The target is a Knr4/Smi1-like domain-containing protein from Bacteroidota.

Target sequence: MEIKHLKELQENPKMYGYPGIINKPLTESEISRLEQLYNDGKQFPLALKELLFLAGDLCYVLEYGTHDSQRELQDYVRQILMEENKEITDPYLVIDIYGGSQFLFVYLNQGDDPIVYIARYFDKTNWIKALSYTISEYISVSIERTKQGRNPF

Starting minibinder: LEFLKSSNLSKEQQVIIALPFYRQILKQNGKSTEKGMEEVASKIEAAKSAEEIIAILKEEEKKLR

Predicted complex (target, then binder):
């Protein structure tokens, strides 16, 4: 797979300051299964496919690797939303979950390098908010933070 | 592990960062994160300094080898 948006992630596969943590990829076949499950077989945005291909099983600047698989992560969040009587009606995929109360996601129909959204699923109103970052920008800022010796997430 | 000693991190923030960091170490070593965190999380949460957290992380990492 040729990388267009996430070249910095491709070039920096090991955590700066702790190189024993190395990004773990998904295969193209595994990504295709996720597309079947969560996007009706339509392709994911290119930057999301790149994230999954480079680091979909573990990404050192995201906490999702603490789940056993992407499917476990995605279904866990969907279960939380159901329990909270909440719904995201457009196709979406989670790209991180942390803090016991929030997750990051992207919509699957908003172009190749979509805006990252945050969902605070215990808030009663205005619980979804756009961040000022696309996937590629969010990942690059996070990588540069670790190069400066700061916490990875 | 020097990022935990940053003067900008409170003790609470040090714990909040250290827990998922150790989960990634477990995953990197092919271990269950749920089972691997059961005792270690309470040790990290009870630590009184970044130095204690780092000592806990180093000791627990050795056990994974």
């Amino acid at each position: 797979m040729e990388i267009k948006h996430l070249k910095e992630l491709q070039e920096n596969p090991k955590m700066y300051g702790y190189p024993g943590i190395i990004n773990k990829p998904l295969t193209e076949s595994e990504i295709s299964r996720l597309e079947q499950l969560y996007n009706d077989g339509k392709q994911f945005p290119l930057a999301l496919k790149e994230l999954l291909f480079l680091a979909g099983d573990l990404c050192y600047v995201l906490e999702y690797g603490t789940h056993d698989s992407q499917r476990e992560l995605q279904d866990y969040v969907r279960q939380i939303l159901m329990e909270e009587n909440k719904e995201i009606t457009d196709p979406y995929l989670v790209i991180d979950i942390y803090g016991g109360s929030q997750f990051l996601f992207v919509y699957l129909n908003q172009g190749d390098d979509p805006i990252v959204y945050i969902a605070r699923y215990f808030d009663k109103t205005n619980w979804i908010k756009a961040l000022s970052y696309t996937i590629s920008e969010y990942i690059s800022v996070s990588i540069e933070r670790t190069k400066q010796g700061r916490n990875p997430f | 592990l020097e990022f935990l000693k940053s003067s900008n991190l409170s003790k609470e923030q040090q714990v909040i960062i250290a827990l998922p960091f150790y989960r990634q170490i477990l995953k990197q070593n092919g271990k269950s994160t749920e089972k691997g965190m059961e005792e270690v999380a309470s040790k990290i949460e009870a630590a009184k300094s970044a130095e204690e957290i780092i000592a806990i992380l180093k000791e627990e990492e050795k056990k994974l080898r």

All structures and effects on binding here are a model's predictions, not measurements.

What do p.Arg23Glu and p.Gln24Ile do in the binder's first helix? The pair ranks lower than the starting design, which remains the parent sequence. Originally, Arg23 rests on target Thr66, while Gln24 packs against target Leu58 and Phe153 and hydrogen-bonds to the backbone of Cys59 and Leu62. The variant cannot be placed reliably, so its contacts offer no explanation.

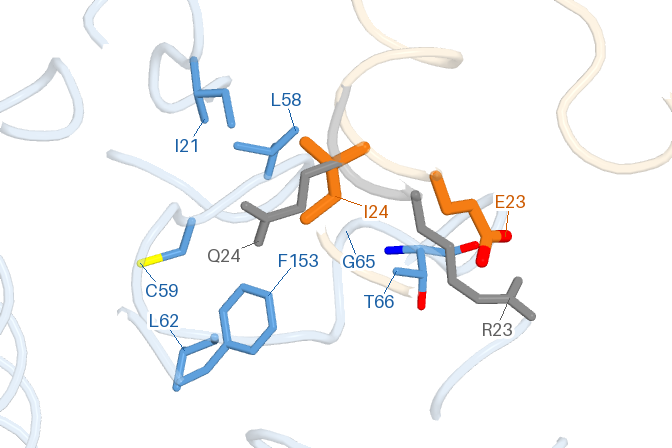
Binder p.Arg23Glu and p.Gln24Ile near target Leu58, Thr66 and Phe153, with old side chains gray, new ones orange and target residues blue. These views use one predicted model apiece and draw its polar contacts as dashes; the text goes by what most predictions agree on, which may be fewer bonds.

How does p.Glu61Lys fare in the third helix? It is predicted to weaken binding and is dropped. Binder Glu61 hydrogen-bonds to target Tyr18. Lysine cannot accept a bond from that hydroxyl, a possible cause, though the new pose is uncertain.

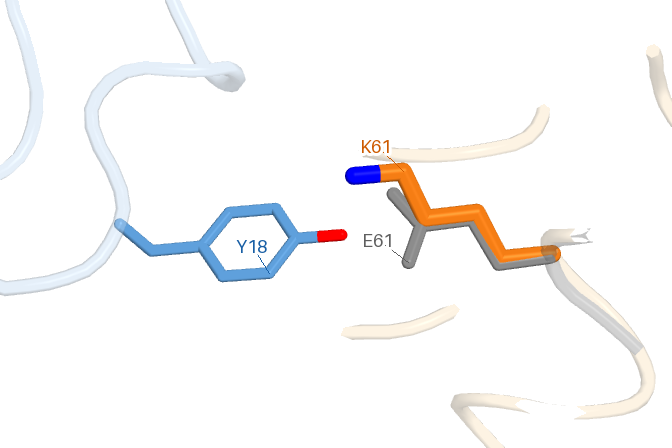
Binder p.Glu61Lys, overlaid on the parent pose, beside target Tyr18.

What about p.Gln24Val with p.Lys27Gln? This step ranks lower, leaving the parent sequence unchanged. Binder Lys27, in the first helix, forms a salt bridge with target Asp57 and hydrogen-bonds to the backbone of Asp57, Gly65 and His67. Removing its charge may be costly, but with two mutations and no dependable pose, the cause stays open.

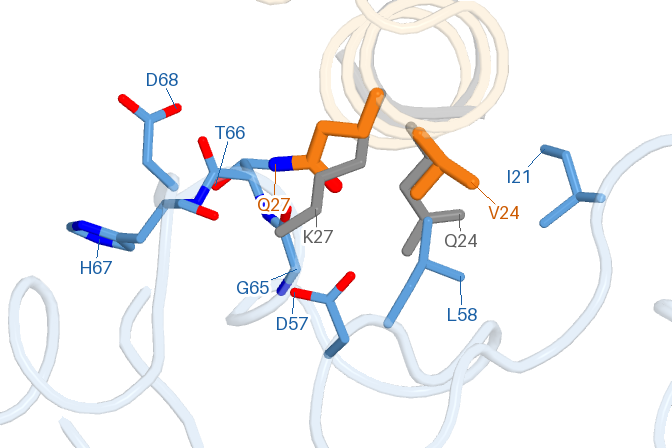
Binder p.Gln24Val and p.Lys27Gln, overlaid on the parent pose, near target Asp57, Leu58 and Gly65.

What happens with p.Gln24Met and p.Lys35Phe? Together they rank higher and enter the parent sequence. Binder Met24 gives up glutamine's hydrogen bonds but still lies against target Leu58 and Phe153, a nonpolar patch that plausibly suits a flexible, hydrophobic side chain. Elsewhere, binder Lys27 gains packing against target Lys24 and Asp68, and binder Thr33 against target Thr66. Loop position 35 has no lasting target contact before or after, although its contribution cannot be excluded.

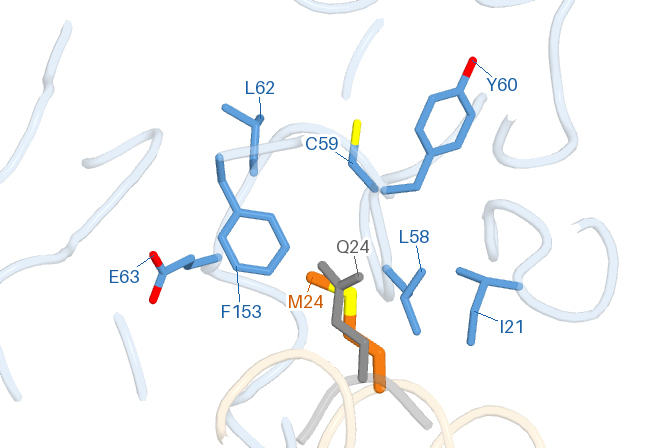
Binder p.Gln24Met among target Leu58, Cys59, Leu62 and Phe153.

How do p.Ile17Val and p.Lys27Arg compare with this parent sequence? They are predicted to weaken binding and are discarded. In the first helix, Val17 touches target Asn151 as isoleucine does. Binder Arg27 keeps the salt bridge and backbone bonds but loses packing against target Lys24 and Gly65. Its broad tip may fit less neatly than lysine's, or the shorter valine may be responsible.

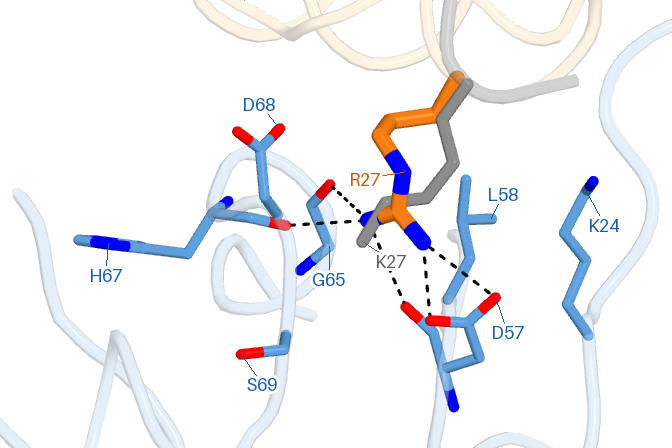
Binder p.Lys27Arg near target Lys24, Asp57, Gly65 and His67.

Where does p.Lys27Glu with p.Gln28Thr rank? Far lower, so neither is kept. Glutamate would bring a negative charge toward target Asp57 and nearby backbone oxygens. Threonine may be too short to reproduce binder Gln28's hydrogen bond to the backbone of target Ile22. Both ideas rest on the parent structure, since the variant has no trustworthy pose.

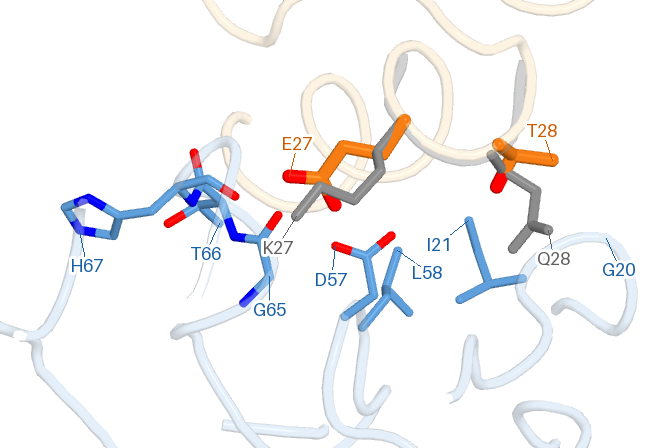
Binder p.Lys27Glu and p.Gln28Thr, overlaid on the parent pose, near target Ile21, Asp57 and His67.

What does p.Lys27Asn do alone? It ranks lower, and lysine stays. Binder Asn27 hydrogen-bonds to target Lys24 and the backbone of Asp57 and Gly65, but the salt bridge and the bond to target His67 disappear. This suggests that the site rewards lysine's reach and charge.

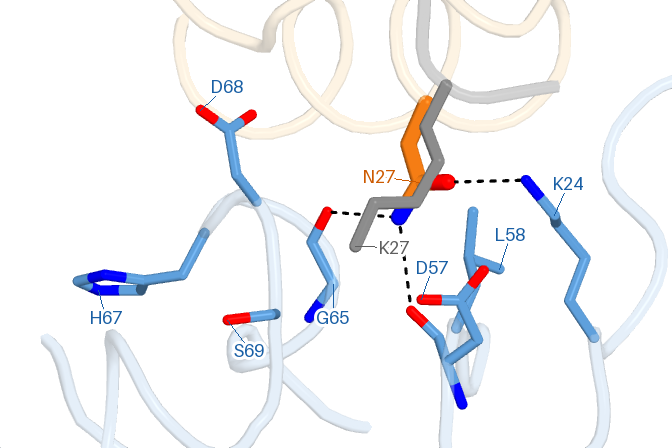
Binder p.Lys27Asn beside target Lys24, Asp57, Gly65 and His67.

What follows from p.Ile16His and p.Pro20Ala in the first helix? The pair is predicted to strengthen binding, and both are carried forward. Binder His16 hydrogen-bonds to target Glu63, where isoleucine has no consistent contact. Ala20 keeps proline's contact with target Phe153 but leaves Glu63, while binder Phe21 trades target Tyr18 and Ile21 for Pro152. The new bond could help, as could a more regular helix without proline; this step does not separate them.

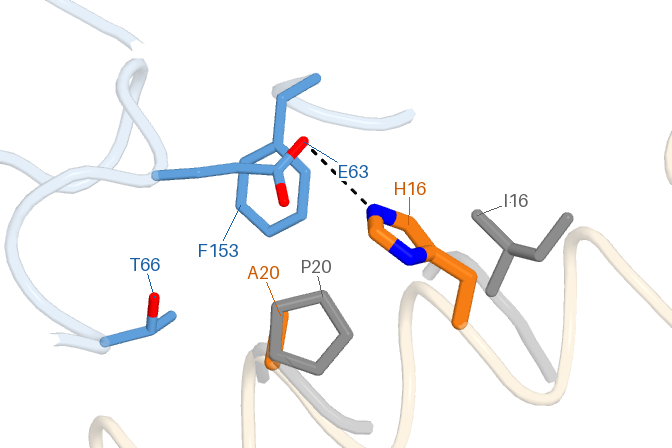
Binder p.Ile16His and p.Pro20Ala with target Glu63, Thr66 and Phe153.

And p.Arg23Pro with p.Gln28Arg? The variant ranks lower and is set aside. Binder Pro23 still meets target Thr66, though proline may strain the helix. Binder Arg28 lies against target Ile22 and Leu58 without glutamine's bond to the Ile22 backbone. Either change could account for the decline.

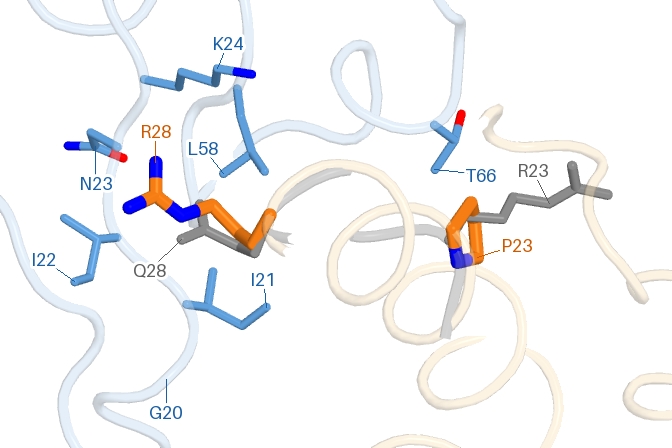
Binder p.Arg23Pro and p.Gln28Arg near target Ile22, Leu58 and Thr66.

How does the design respond to p.Ile17Thr and p.Ala20Leu? Binding is predicted to weaken, so the parent sequence stands. Binder Ile17 packs against target Asn151 and Phe153, whereas threonine only grazes Asn151. Leu20 extends its contacts to target Glu63 and Thr66, and binder His16 loses its bond to Glu63. Crowding at 20 and thinner packing at 17 are both plausible causes.

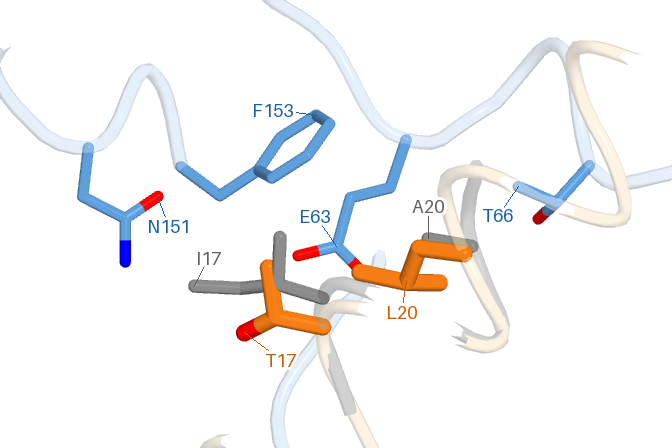
Binder p.Ile17Thr and p.Ala20Leu with target Glu63, Thr66, Asn151 and Phe153.

What is the effect of p.Ile25Val plus p.Glu61Arg? They rank about level with the parent sequence and are not adopted. Both binder positions lose contact with target Tyr18, and Val25, in the first helix, merely brushes target Ile21. Binder Phe21 now reaches Tyr18 and binder Ser32 bonds to target Asp68, which may compensate.

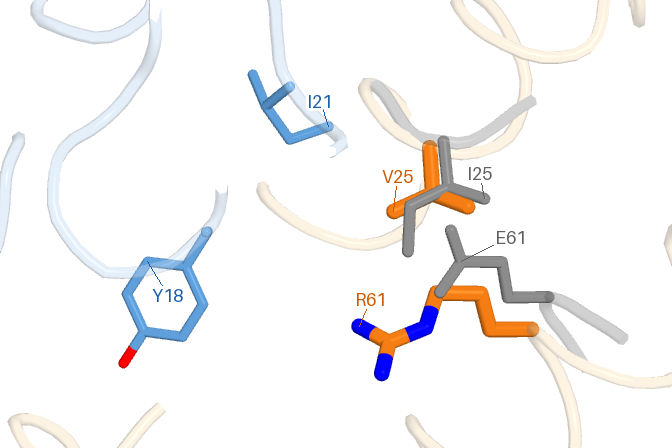
Binder p.Ile25Val and p.Glu61Arg beside target Tyr18 and Ile21.

What does p.Phe21Ile do by itself? It ranks far higher and joins the parent sequence. At this first-helix position, phenylalanine touches target Met15, Pro152 and Phe153, while isoleucine touches only Phe153. New packing appears between binder Phe3 and target Gly17, and between binder Glu61 and target Tyr18. The smaller hydrophobic side chain may let its surroundings settle closer, though the contacts hardly explain so large a gain.

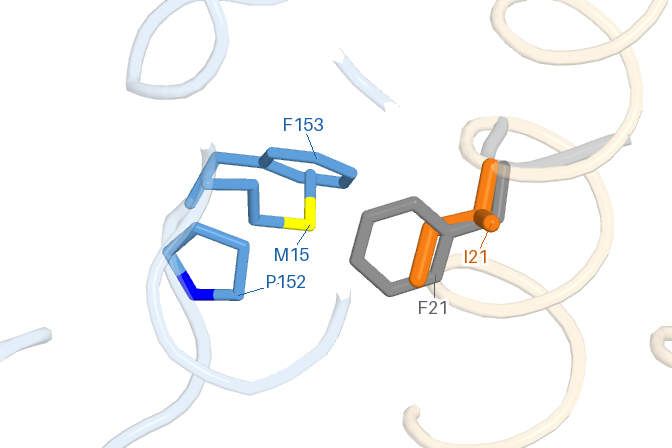
Binder p.Phe21Ile with target Met15, Pro152 and Phe153.

How do the loop mutations p.Phe3Ser and p.Thr33Asn fare? They are predicted to weaken binding greatly and are dropped. Binder Phe3 spans target Met15, Gly17, Arg150, Asn151 and Pro152; serine retains only Arg150 and Asn151. Binder Asn33 keeps the backbone-mediated bonds with target Thr66 and Asp68, but loses threonine's packing and its side-chain bond to Asp68. Poorer coverage in either loop could be responsible.

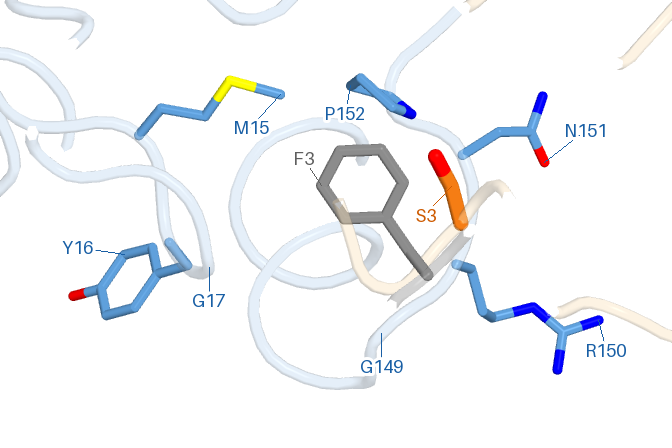
Binder p.Phe3Ser near target Met15, Gly17, Arg150 and Pro152.

What about p.Ile21Leu with p.Lys58Phe? Predicted binding is essentially unchanged, and the parent sequence stays. Binder Leu21 touches target Met15 as well as Phe153, and Phe58 in the third helix reaches target Tyr18, which lysine does not. These additions may be offset as binder Phe3 loses packing against target Gly17, and binder Glu61 against Tyr18.

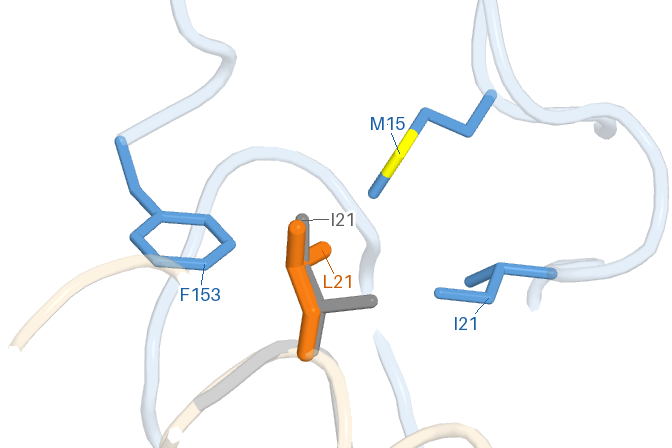
Binder p.Ile21Leu among target Met15, Ile21 and Phe153.

Where do p.Ala20Ile and p.Thr33Gln leave the design? It ranks far lower, and neither mutation is retained. Binder Ile20 adds bulk against target Glu63. Gln33 still touches target Thr66 but lacks threonine's hydrogen bonds to Thr66 and Asp68. Crowding in the helix and a looser loop may both contribute.

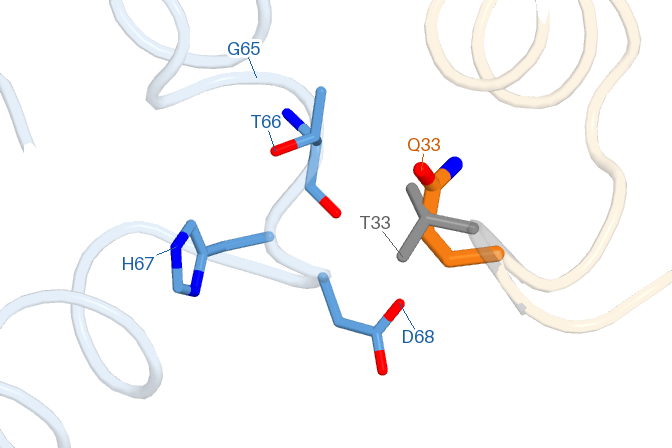
Binder p.Thr33Gln beside target Thr66, His67 and Asp68.

What comes of p.Leu1Trp and p.Arg23Leu? Binding is predicted to weaken sharply, so both are discarded. At the binder's tip, Trp1 preserves the backbone bond to target Gly17 and packing against Tyr18, while binder Leu23 still meets target Thr66. The losses lie elsewhere: binder Phe3, Ile21 and Thr33 stop packing against target Gly17, Phe153 and Thr66, respectively. That hints at a shifted fit, without showing which mutation causes it.

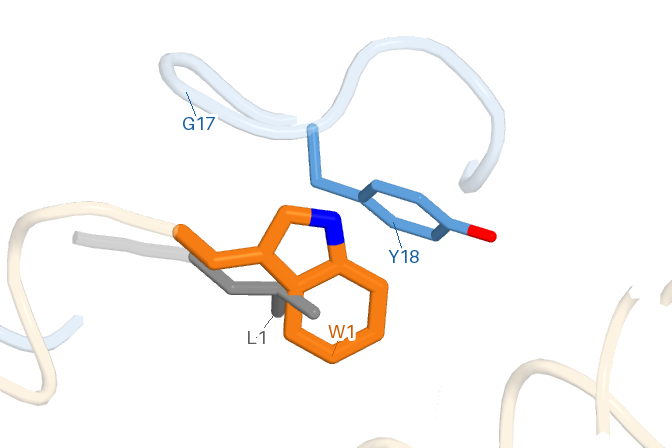
Binder p.Leu1Trp next to target Gly17 and Tyr18.

How does p.Gln28Tyr compare with the parent sequence? It ranks lower, and glutamine remains. Binder Tyr28 leans on target Lys24, giving up both the packing against target Ile22 and the bond to its backbone. Glutamine's amide seems better suited to this stretch of exposed backbone than a ring.

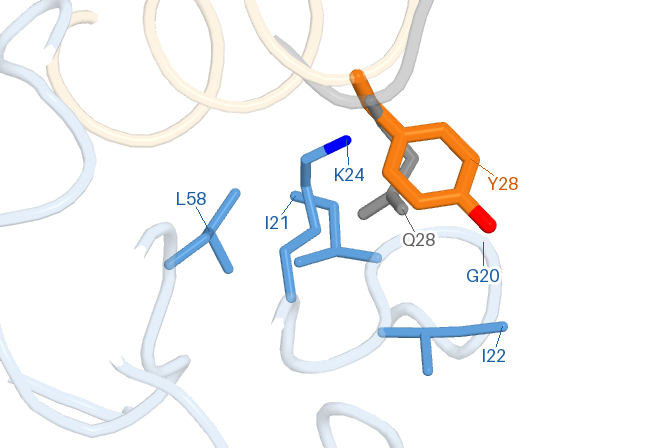
Binder p.Gln28Tyr near target Ile22, Lys24 and Leu58.

What happens with p.Ala20Met alone? It ranks far lower and is not kept. Binder Met20 touches target Glu63 and Thr66 in addition to Phe153, while binder Phe3 and Thr33 lose packing against target Gly17 and Asp68, respectively. Extra bulk here probably nudges the binder out of place, which also fits the leucine and isoleucine steps.

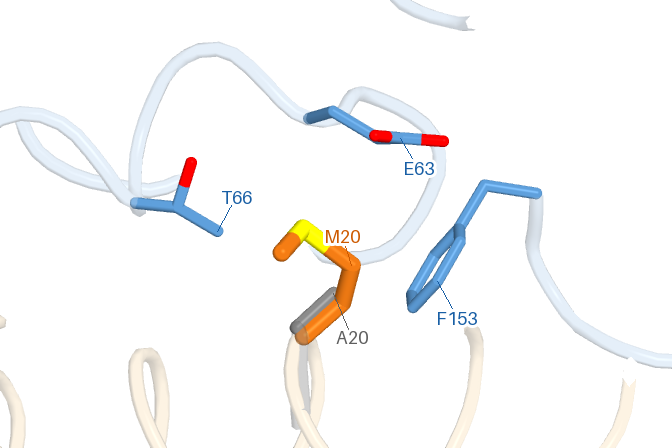
Binder p.Ala20Met with target Glu63, Thr66 and Phe153.

Which design is best overall? The one carrying p.Ile16His, p.Pro20Ala, p.Phe21Ile, p.Gln24Met and p.Lys35Phe, which ranks far higher than the start and has a confidently predicted interface.

Final sequence: LEFLKSSNLSKEQQVHIALAIYRMILKQNGKSTEFGMEEVASKIEAAKSAEEIIAILKEEEKKLR

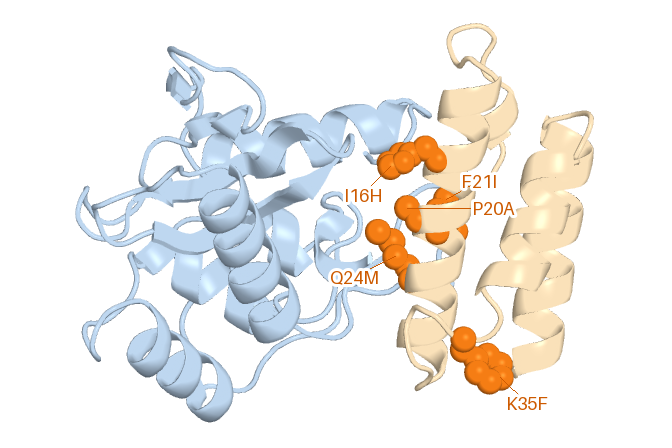
The whole final complex, with the target pale blue, the binder pale orange and side chains that differ from the start as orange spheres.

What does this target want from a binder? The predictions favor a compact hydrophobic helix face against target Phe153 and Leu58: binder Ile17, a small Ala20, isoleucine or leucine at 21, and Met24. Around it they favor polar partners, with binder Lys27 at target Asp57 and nearby backbone, Gln28 at the target's Ile22 backbone, and His16 at target Glu63. In the binder's loops, aromatic Phe3 covers the patch around target Met15 and Pro152, and Thr33 bonds to target Thr66 and Asp68. Binder Leu1, Ile25 and Glu61 meet target Tyr18, where some variation appears tolerable.

Single mutations argue against methionine at binder position 20, phenylalanine at 21, asparagine at 27, tyrosine at 28 and lysine at 61. With less certainty, the paired steps also disfavor other bulky residues at 20, other replacements for Lys27 or Gln28, and giving up the loop contacts of Phe3 and Thr33.